# Editing an antibody Fv against an ArsR/SmtB family transcription factor

The target was a metalloregulator of the ArsR/SmtB family of transcription factors. The site examined was mainly helical, with adjoining loop and strand residues, and mixed aliphatic side chains with charged and polar ones.

Target sequence: MSTNAALDAAATAIANPTRRQLIEHLATGPTSVSTLAELLEVTLPAVLKQLGILERAGIVARHKTGRVVTVALVPGSLAPLQEWALQSHLFWTGHLDRFAAHVSPTRPETGPK

Starting Fv sequence: VH: QVQLVQSGAEVKKPGSSVKVSCKASGGNVKIDVNSWVRQAPGQGLEWMGWITGNFDMTNYAQKFQGRVIITADESSNTAYMELNSLKSEDTAVYYCAKRLFDDDDDDDDGDDFGREIWGQGTMVTVSS VL: DIVLTQTPLSLPVSLGDQASISCRSSQSLVTLNGNTYLHWYLQKPGQSPKLLIYKVSNRASGVPDRFSGSGSGTDFTLKISRVEAEDLGVYFCSQTTNGGTTTFGAGTKLELK

Computed backbone of the complex, before any changes:
């Protein structure tokens, strides 16, 4: 999957409140599908729909042990989104610093040295 | 418009099995919920179970656990219900029903009950 | 098992009448998130069932606004403000648990006097 495709997949996957709640809970550890349905207080088919979207996007994976199906985050699957957000933040922070230096005339050019 | 077309009527002997098919003209068996409901002559509706392609999950009513097998074939967009060890009490019309899940991300509750369609029904008669 | 009891079992009407059908659950259907998975179906003579109302009061796609659902907890009502010939048939209430298990009421036959 290309870098832009991975970013698009991650961004699309989290663009839903229920899917964000699932990711946030799964960040604390692998959890059974039944437990996730109870925690979100929706029907089992409804939670399976959202987990299916996350699985097809590569964000979660299923693990079956006997009759129990557990779900875990795929390590690194959200990294493209994290990296993009961090780069955007650093860009904006840099602009704010240059703006602050511009509006403070007594702040000499040697200040950041 | 999504339609469900079921296989034709069947006459079976006690102790045998029946497999009813339900082909969808649209929707997505990977995400939709495909349910089976039966109705004995002159009686009400009885839920048997469902399947979804999401995590390849099935759920069966306790009454049918061990006798019913619900499956789906993604390539043909078809769901199947097989009922084993047939008895005369299994004489009924068997319906498939599909709950269509939207791709719309604005549905934050995740329960898409408002879009549900039913097949025409399949009469299964169990007699000696 | 949740038992749904419908009354009346037969409801004779004239066209244009207001009709009211009751469904009572053996236990409360309210979940922790406030959702109530109580639904209504119409089965016209010779046809398969069709969803009318989901989650107590929401009309399914294409259902006219003369149909309305109400109720909470254990007691639920389907009302038809002005009965038309196309409304005749058997009405079923149903409920779905968090685990996706469904039960139906015995049905109410809406028929001409």
């Amino acid at each position: 999957m290309s870098t832009n495709a991975a970013l698009d997949a991650a961004a699309t996957a989290i663009a839903n409140p229920t899917r964000r709640q699932l990711i946030e809970h799964l960040a604390t550890g692998p959890t059974s599908v039944s437990t996730l349905a109870e925690l979100l207080e929706v029907t089992l088919p409804a939670v399976l729909k959202q987990l299916g979207i996350l699985e097809r996007a590569g964000i979660v994976a299923r693990h079956k042990t006997g009759r129990v199906v557990t779900v875990a985050l795929v390590p690194g699957s959200l990294a493209p989104l994290q990296e993009w957000a961090l780069q955007s933040h650093l860009f904006w922070t840099g602009h704010l610093d240059r703006f602050a230096a511009h509006v403070s005339p007594t702040r000499p050019e040697t200040g950041p040295k | 418009q999504v339609q469900l077309v079921q296989s034709g009527a069947e006459v079976k002997k006690p102790g045998s099995s029946v497999k009813v098919s339900c082909k969808a003209s649209g929707g997505n068996v990977k995400i939709d919920v495909n349910s089976w409901v039966r109705q004995a002559p002159g009686q009400g509706l009885e839920w048997m179970g469902w399947i979804t392609g999401n995590f390849d999950m099935t759920n069966y009513a306790q009454k049918f656990q061990g006798r019913v097998i619900i499956t789906a074939d993604e390539s043909s967009n078809t769901a199947y219900m097989e009922l084993n060890s047939l008895k005369s009490e299994d004489t009924a019309v068997y319906y498939c029903a599909k709950r269509l899940f939207d791709d719309d991300d604005d549905d934050d509750d995740g329960d898409d009950f408002g879009r549900e369609i039913w097949g025409q029904g399949t009469m299964v008669t169990v007699s000696s | 098992d949740i038992v749904l009891t419908q009354t009346p079992l037969s409801l004779p009407v004239s066209l244009g009448d207001q009709a009211s059908i009751s469904c009572r659950s053996s236990q409360s259907l309210v979940t922790l998130n406030g959702n109530t998975y109580l639904h209504w179906y119409l089965q016209k003579p010779g046809q398969s069932p069709k969803l009318l109302i989901y989650k107590v009061s929401n009309r399914a796609s294409g259902v006219p606004d003369r149909f309305s659902g109400s109720g909470s907890g254990t007691d639920f009502t389907l009302k038809i403000s002005r009965v038309e010939a196309e409304d005749l048939g058997v009405y079923f209430c149903s409920q779905t648990t968090n685990g996706g298990t469904t039960t139906f009421g015995a049905g109410t036959k809406l028929e001409l006097k």

Binder residues carry the prefix H: for the heavy chain or L: for the light chain, and target residues have no prefix. Numbering is sequential along each chain and follows no antibody scheme. Every structure and every effect on binding came from a predictive model's assessment of the interface, and none was measured.

Each design was made from, and compared with, the best design so far, called the template. The first template was the starting Fv, which could not be placed on the target with confidence.

## 1. H:D103E

The edit H:D103E, in CDR-H3, improved predicted binding. The Fv now adopted a defined pose, in which H:Glu103 formed a salt bridge with target Arg56. Glutamate has the same charge as aspartate but is longer by a methylene group, so the gain probably came from reach. This design became the template.

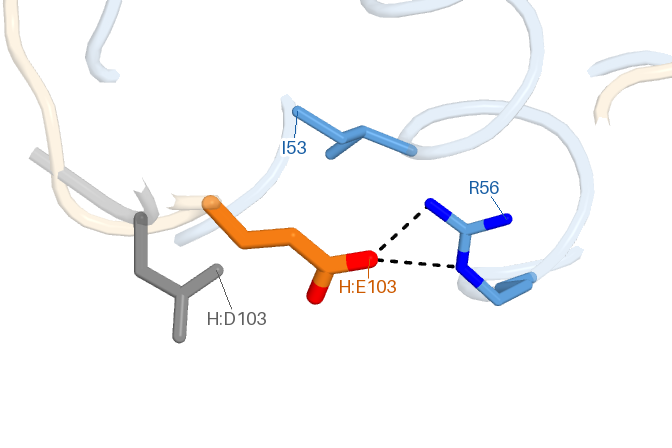
The H:D103E edit, with the old side chain in gray, the new one in orange and target Ile53 and Arg56 in blue. Each close-up shows one of several predicted models, with close polar atoms joined by dashes; some don't hold up in repeat predictions, and the text doesn't count them.

## 2. H:D111L and L:Y37M

With H:D111L in CDR-H3 and L:Y37M in CDR-L1, predicted affinity fell sharply. In the template, H:Asp111 had grazed Thr43 and Ala46, while L:Tyr37 had rested against Thr43. The edited Fv had no reliable placement, so neither the lost charge nor the lost ring could be singled out as the cause. Both edits were discarded.

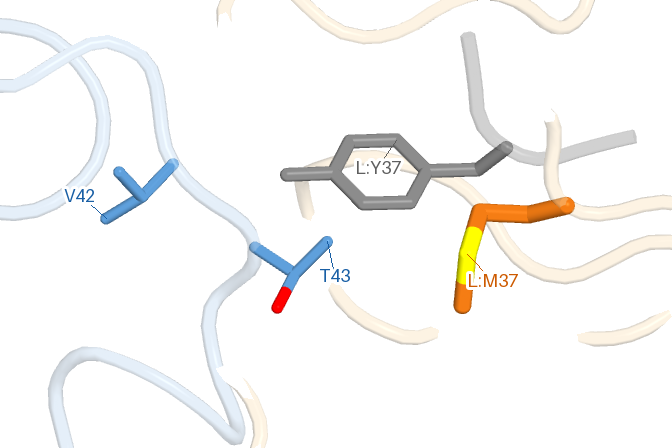
The L:Y37M edit beside target Val42 and Thr43.

## 3. H:E103D and H:G110Y

The CDR-H3 edits H:E103D and H:G110Y together reduced predicted binding, and no dependable pose remained. The first undid the lengthening that had allowed a salt bridge to Arg56. The second put a bulky ring where glycine had lightly contacted Ala46, Lys49 and Gln50. Either shorter reach or crowding could have been responsible, and the template was retained.

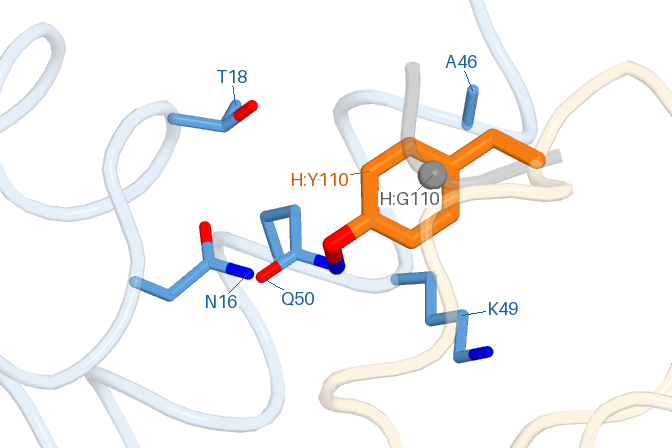
The H:G110Y edit with target Asn16, Thr18, Ala46, Lys49 and Gln50.

## 4. H:F55W

When H:F55W was made alone in CDR-H2, computed binding went down steeply. H:Phe55 had sat among Val33, Leu48, Leu51, Glu55, Arg62, Val69 and Val71, with its backbone hydrogen-bonded to Arg62. With tryptophan, the complex could no longer be modelled confidently, which suggested that this largely hydrophobic pocket accommodated the bigger indole poorly. Phenylalanine was kept.

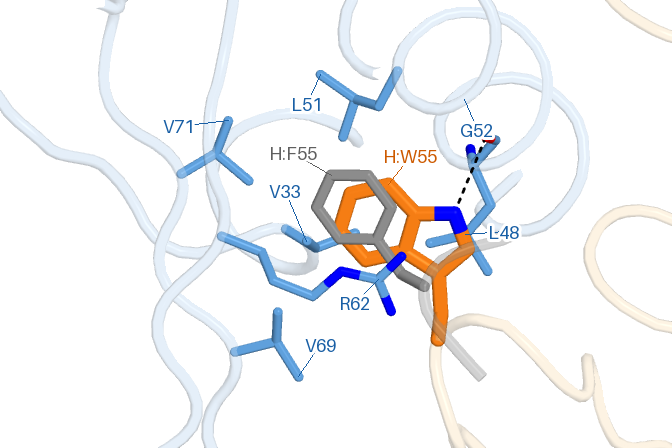
The H:F55W edit among target Val33, Leu48, Leu51, Arg62, Val69 and Val71.

## 5. H:I31A and H:F101Y

Combining H:I31A in CDR-H1 with H:F101Y in CDR-H3 gave a much lower predicted affinity. H:Ile31 had made only marginal contact with Arg56, and H:Phe101 had lain against Lys49. The edits shortened one side chain and added a hydroxyl to the other, and left the pose uncertain. The modest earlier contacts did not explain so large a loss. Neither edit was kept.

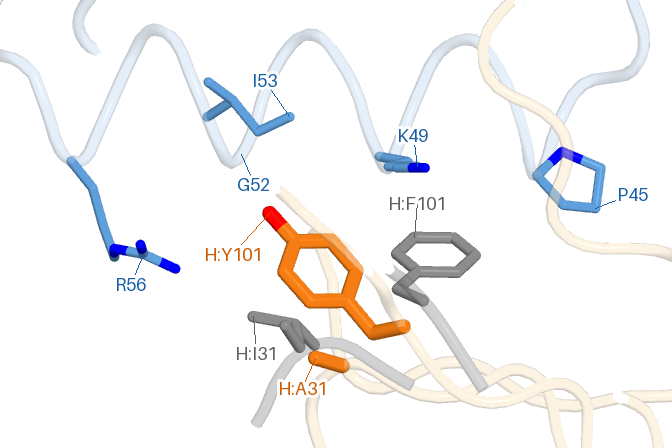
The H:I31A and H:F101Y edits near target Pro45, Lys49, Ile53 and Arg56.

## 6. L:Y37R and L:N98L

After L:Y37R in CDR-L1 and L:N98L in CDR-L3, predicted affinity rose. L:Arg37 packed against Thr43, as the tyrosine had. L:Leu98 preserved the main-chain hydrogen bond with Leu44 and added packing against Glu41 and Val42, although H:Asp112 lost its salt bridge with Lys49.

Covering more of the target loop with a nonpolar side chain plausibly helped, but the edits were not tested separately. Both were carried into the new template.

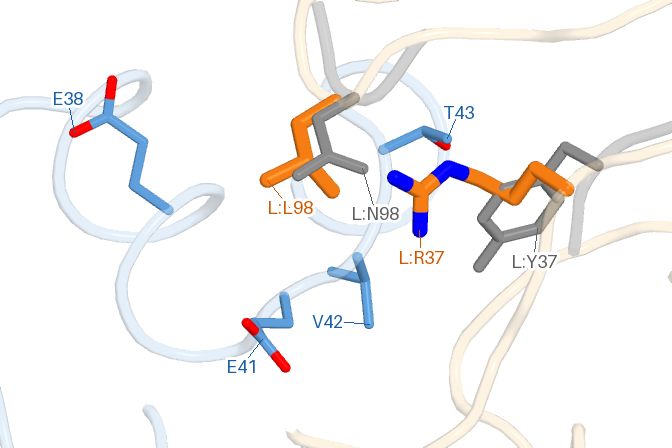
The L:Y37R and L:N98L edits with target Glu38, Glu41, Val42 and Thr43.

## 7. H:F55W and H:D108G

Pairing H:F55W with the CDR-H3 edit H:D108G greatly reduced predicted binding. H:Trp55 occupied the pocket and hydrogen-bonded to the Leu48 backbone, but lacked the phenylalanine's contacts with Gly52 and Glu55. The backbone of H:Gly108 bonded to Thr18, whereas the aspartate had had no consistent partner.

Next to the indole, H:Asn54 exchanged its contacts with Leu48 and Arg56 for a hydrogen bond to Glu55, and H:Asp56 lost its salt bridge with Arg62. The new contacts apparently did not offset this disturbance of CDR-H2, and the template stood.

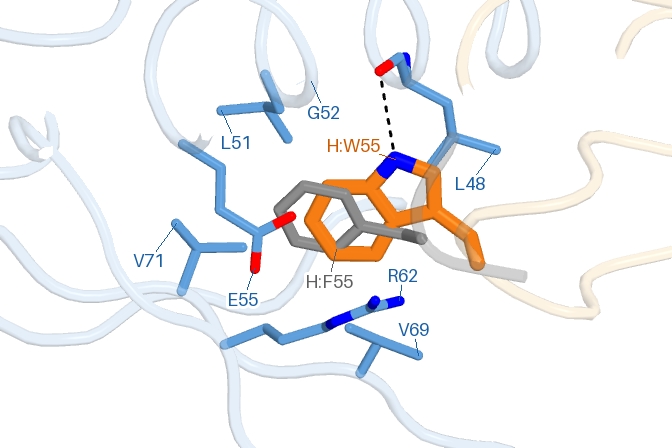
The H:F55W edit with target Leu48, Gly52, Glu55 and Arg62.

## 8. H:F55W and L:L32S

For H:F55W with the CDR-L1 edit L:L32S, predicted affinity was lower. The tryptophan again bonded to the Leu48 backbone and gave up Glu55, while the links from H:Asn54 to Arg56 and from H:Asp56 to Arg62 disappeared. L:Ser32 kept the backbone hydrogen bond to Glu41 and replaced the leucine's packing with a side-chain hydrogen bond. Both positions thus traded packing for polar contacts, and the pair was set aside.

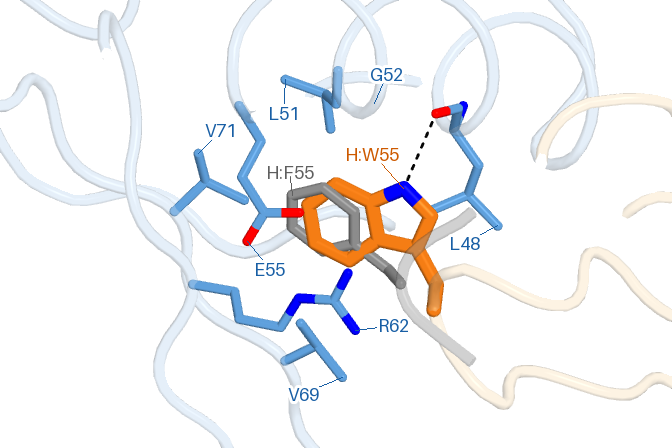
The H:F55W edit surrounded by target Leu48, Leu51, Glu55, Arg62 and Val71.

## 9. H:F101A and L:N33T

With H:F101A in CDR-H3 and L:N33T in CDR-L1, computed binding went up. H:Ala101 retained little of the ring's contact with Lys49, but the H:Asp102 backbone now bonded to that lysine, and H:Glu103 packed against both Lys49 and Ile53. Removing the ring may have let the loop settle closer.

L:Thr33 kept its own backbone bond to Glu41. Where the asparagine side chain had bonded to the glutamate's backbone, threonine bonded to its side chain and added packing. Either edit could have produced the gain, and both entered the template.

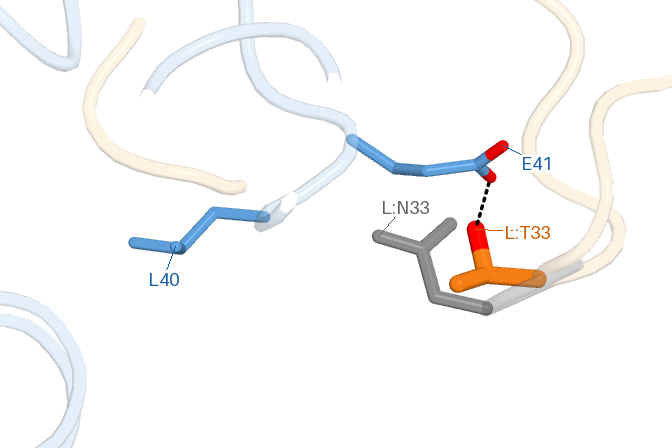
The L:N33T edit next to target Leu40 and Glu41.

## 10. H:N54D and H:F55W

The adjacent CDR-H2 edits H:N54D and H:F55W lowered predicted affinity markedly. H:Asp54 turned the hydrogen bond with Arg56 into a salt bridge and made a backbone bond to Arg62, but no longer packed against Leu48. H:Trp55 bonded to the Leu48 backbone while losing Gly52, Glu55 and its own backbone bond to Arg62. The H:Asp56 salt bridge also broke, so one ion pair was gained as another was lost. The design was not adopted.

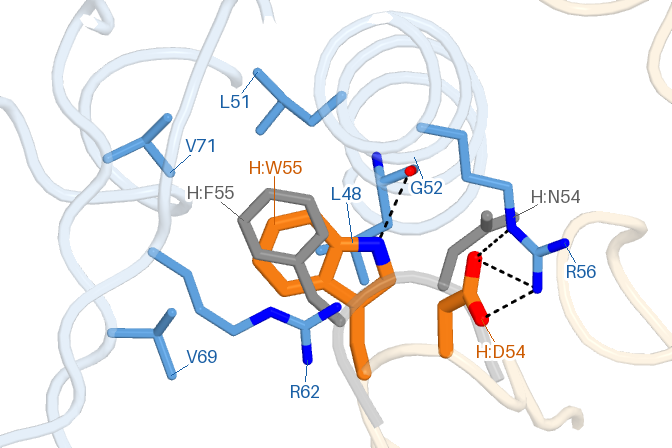
The H:N54D and H:F55W edits with target Leu48, Leu51, Arg56 and Arg62.

## 11. H:F55W and L:L32S

When H:F55W and L:L32S were repeated on the newer template, predicted binding was strongly reduced. The Fv shifted on the target, and L:Ser32 held Glu41 through a side-chain hydrogen bond alone, without the leucine's packing or backbone bond. H:Trp55 stayed in the pocket, but the backbone bond to Arg62 was gone, as were the H:Asp56 salt bridge and the H:Asp102 bond to Lys49. The losses therefore spanned both chains, and the template was left as it was.

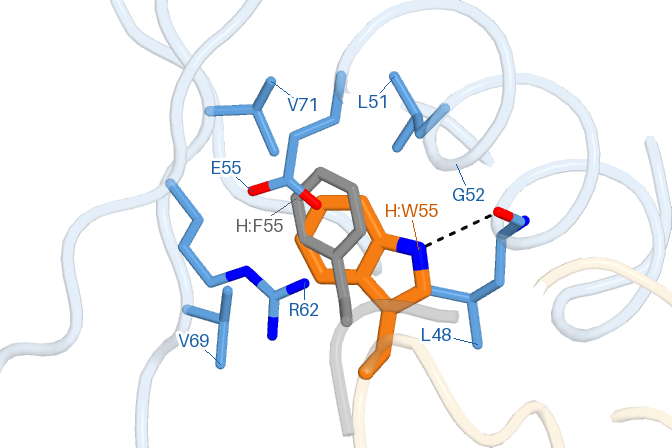
The H:F55W edit shown with target Leu48, Leu51, Gly52, Glu55 and Arg62.

## 12. L:T33Y and L:L98I

Following the light-chain edits L:T33Y and L:L98I, predicted affinity fell. L:Tyr33 lay against Leu40 and Glu41 and kept the backbone bond, but lacked the threonine's side-chain hydrogen bond. L:Ile98 still bonded to Leu44 and touched Glu41, yet left Val42 for Ala37 and Glu38.

CDR-H3 also rearranged its contacts, losing those from H:Glu103 and H:Gly110 to Lys49. The specific contacts surrendered may have mattered more than the wider packing gained. Neither edit was carried forward.

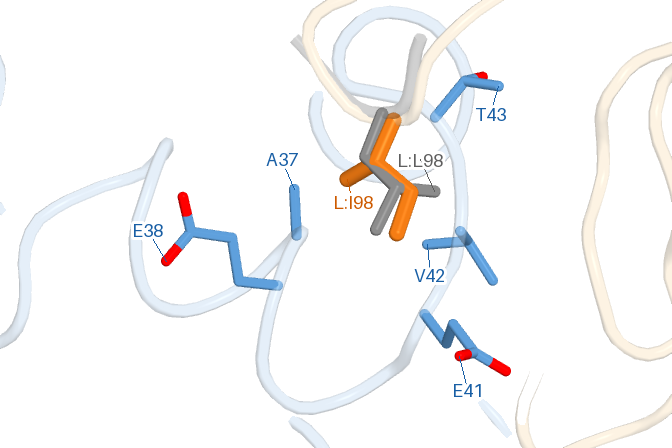
The L:L98I edit with target Ala37, Glu38, Glu41, Val42 and Thr43.

## 13. H:F55W

Made alone on the current template, H:F55W sent computed binding far down. The indole gained the Leu48 backbone bond at the expense of packing with Gly52 and Glu55, and the pose moved. H:Trp50 lost contact with Leu44, H:Asn54 with Leu48, and H:Asp56 its salt bridge with Arg62. With no accompanying edit, these changes were attributable to tryptophan, whose bulk probably displaced the surrounding loop. The edit was rejected.

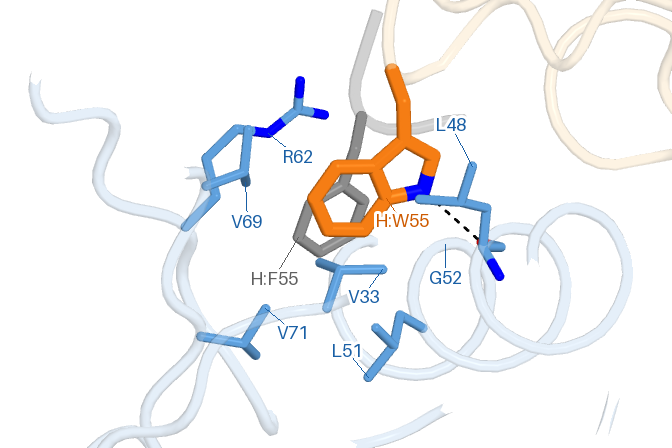
The H:F55W edit amid target Val33, Leu48, Leu51, Gly52, Arg62, Val69 and Val71.

## 14. H:F55W and H:D108G

Reintroducing H:F55W with H:D108G left predicted affinity far lower than the template's. H:Gly108 only brushed Asn16 and Pro17, from a position that had lacked any stable contact. H:Trp55 again bonded to Leu48 in a displaced pose, and the H:Asp56 salt bridge and the H:Asp102 bond to Lys49 were lost. Any flexibility added by glycine evidently did not compensate, and both edits were dropped.

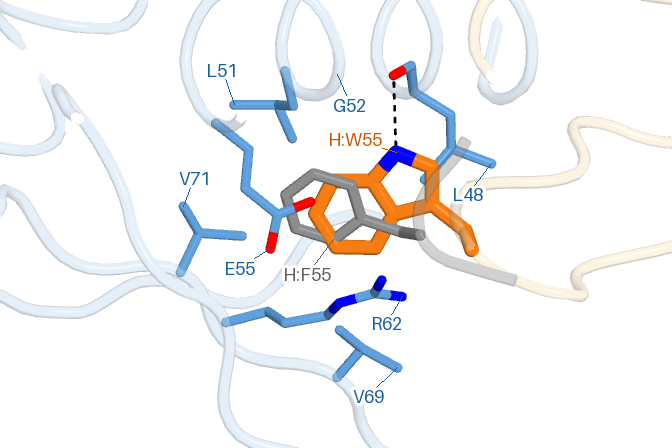
The H:F55W edit alongside target Leu48, Leu51, Glu55, Arg62 and Val69.

## 15. H:T52V and H:F55W

The CDR-H2 pair H:T52V and H:F55W reduced predicted binding. H:Thr52 had scarcely reached Leu48, whereas valine, with a methyl in place of the hydroxyl, packed against Pro45 and Leu48. Tryptophan made its usual bond to the Leu48 backbone, the pose shifted, and the H:Asp56 salt bridge was again absent.

The penalty was smaller than for H:F55W alone, so the valine's nonpolar contacts may have offered partial compensation. Valine was never tested alongside H:Phe55, and the template was retained.

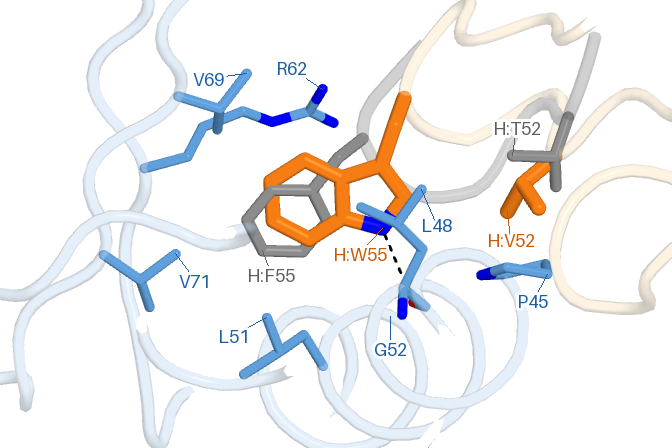
The H:T52V and H:F55W edits with target Pro45, Leu48, Leu51 and Arg62.

## The resulting Fv and the target's preferences

Design 9 was the best overall, carrying H:F101A, H:D103E, L:N33T, L:Y37R and L:N98L. Its predicted binding was greatly improved over the starting Fv, although its interface was modelled with only moderate confidence.

Final sequence: VH: QVQLVQSGAEVKKPGSSVKVSCKASGGNVKIDVNSWVRQAPGQGLEWMGWITGNFDMTNYAQKFQGRVIITADESSNTAYMELNSLKSEDTAVYYCAKRLADEDDDDDDGDDFGREIWGQGTMVTVSS VL: DIVLTQTPLSLPVSLGDQASISCRSSQSLVTLTGNTRLHWYLQKPGQSPKLLIYKVSNRASGVPDRFSGSGSGTDFTLKISRVEAEDLGVYFCSQTTLGGTTTFGAGTKLELK

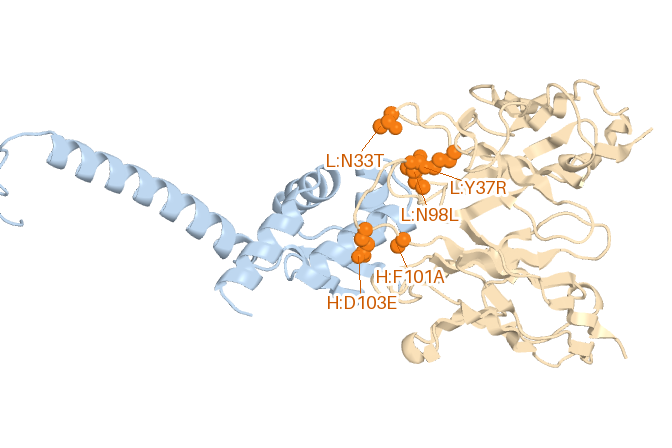
The final complex, with the target in pale blue, the binder in pale orange and the side chains that differ from the start as orange spheres.

In CDR-H2, the predictions favored H:Phe55 in the pocket lined by Leu48, Leu51, Val69 and Val71. H:Trp50 and H:Met57 added packing on Leu48, while H:Asn54 and H:Asp56 engaged Arg56 and Arg62, respectively.

In CDR-H3, they favored an acidic side chain long enough to reach Arg56, and H:D103E was the only beneficial edit tested alone. Lys49 was held by the backbones of H:Asp102 and H:Gly110 and by the H:Asp112 salt bridge, which was present again in the final model, so the small H:Ala101 sufficed nearby. H:Asp106 hydrogen-bonded to Asn16 and Thr18, and H:Asp111 to Thr43.

Around the target loop from Glu41 to Thr43, the favored light chain combined the small hydroxyl-bearing L:Thr31 and L:Thr33 with packing from L:Leu32, L:Arg37 and L:Leu98.

The clearest substitution to avoid was H:F55W, which lowered predicted affinity in every background and cost the Arg62 salt bridge wherever a pose could be assigned. Evidence against the other discarded edits was weaker, because they appeared only in pairs. Overall, the predictions favored side chains that fitted without disturbing their neighbors over larger ones that gained a local contact at the expense of the surrounding interface.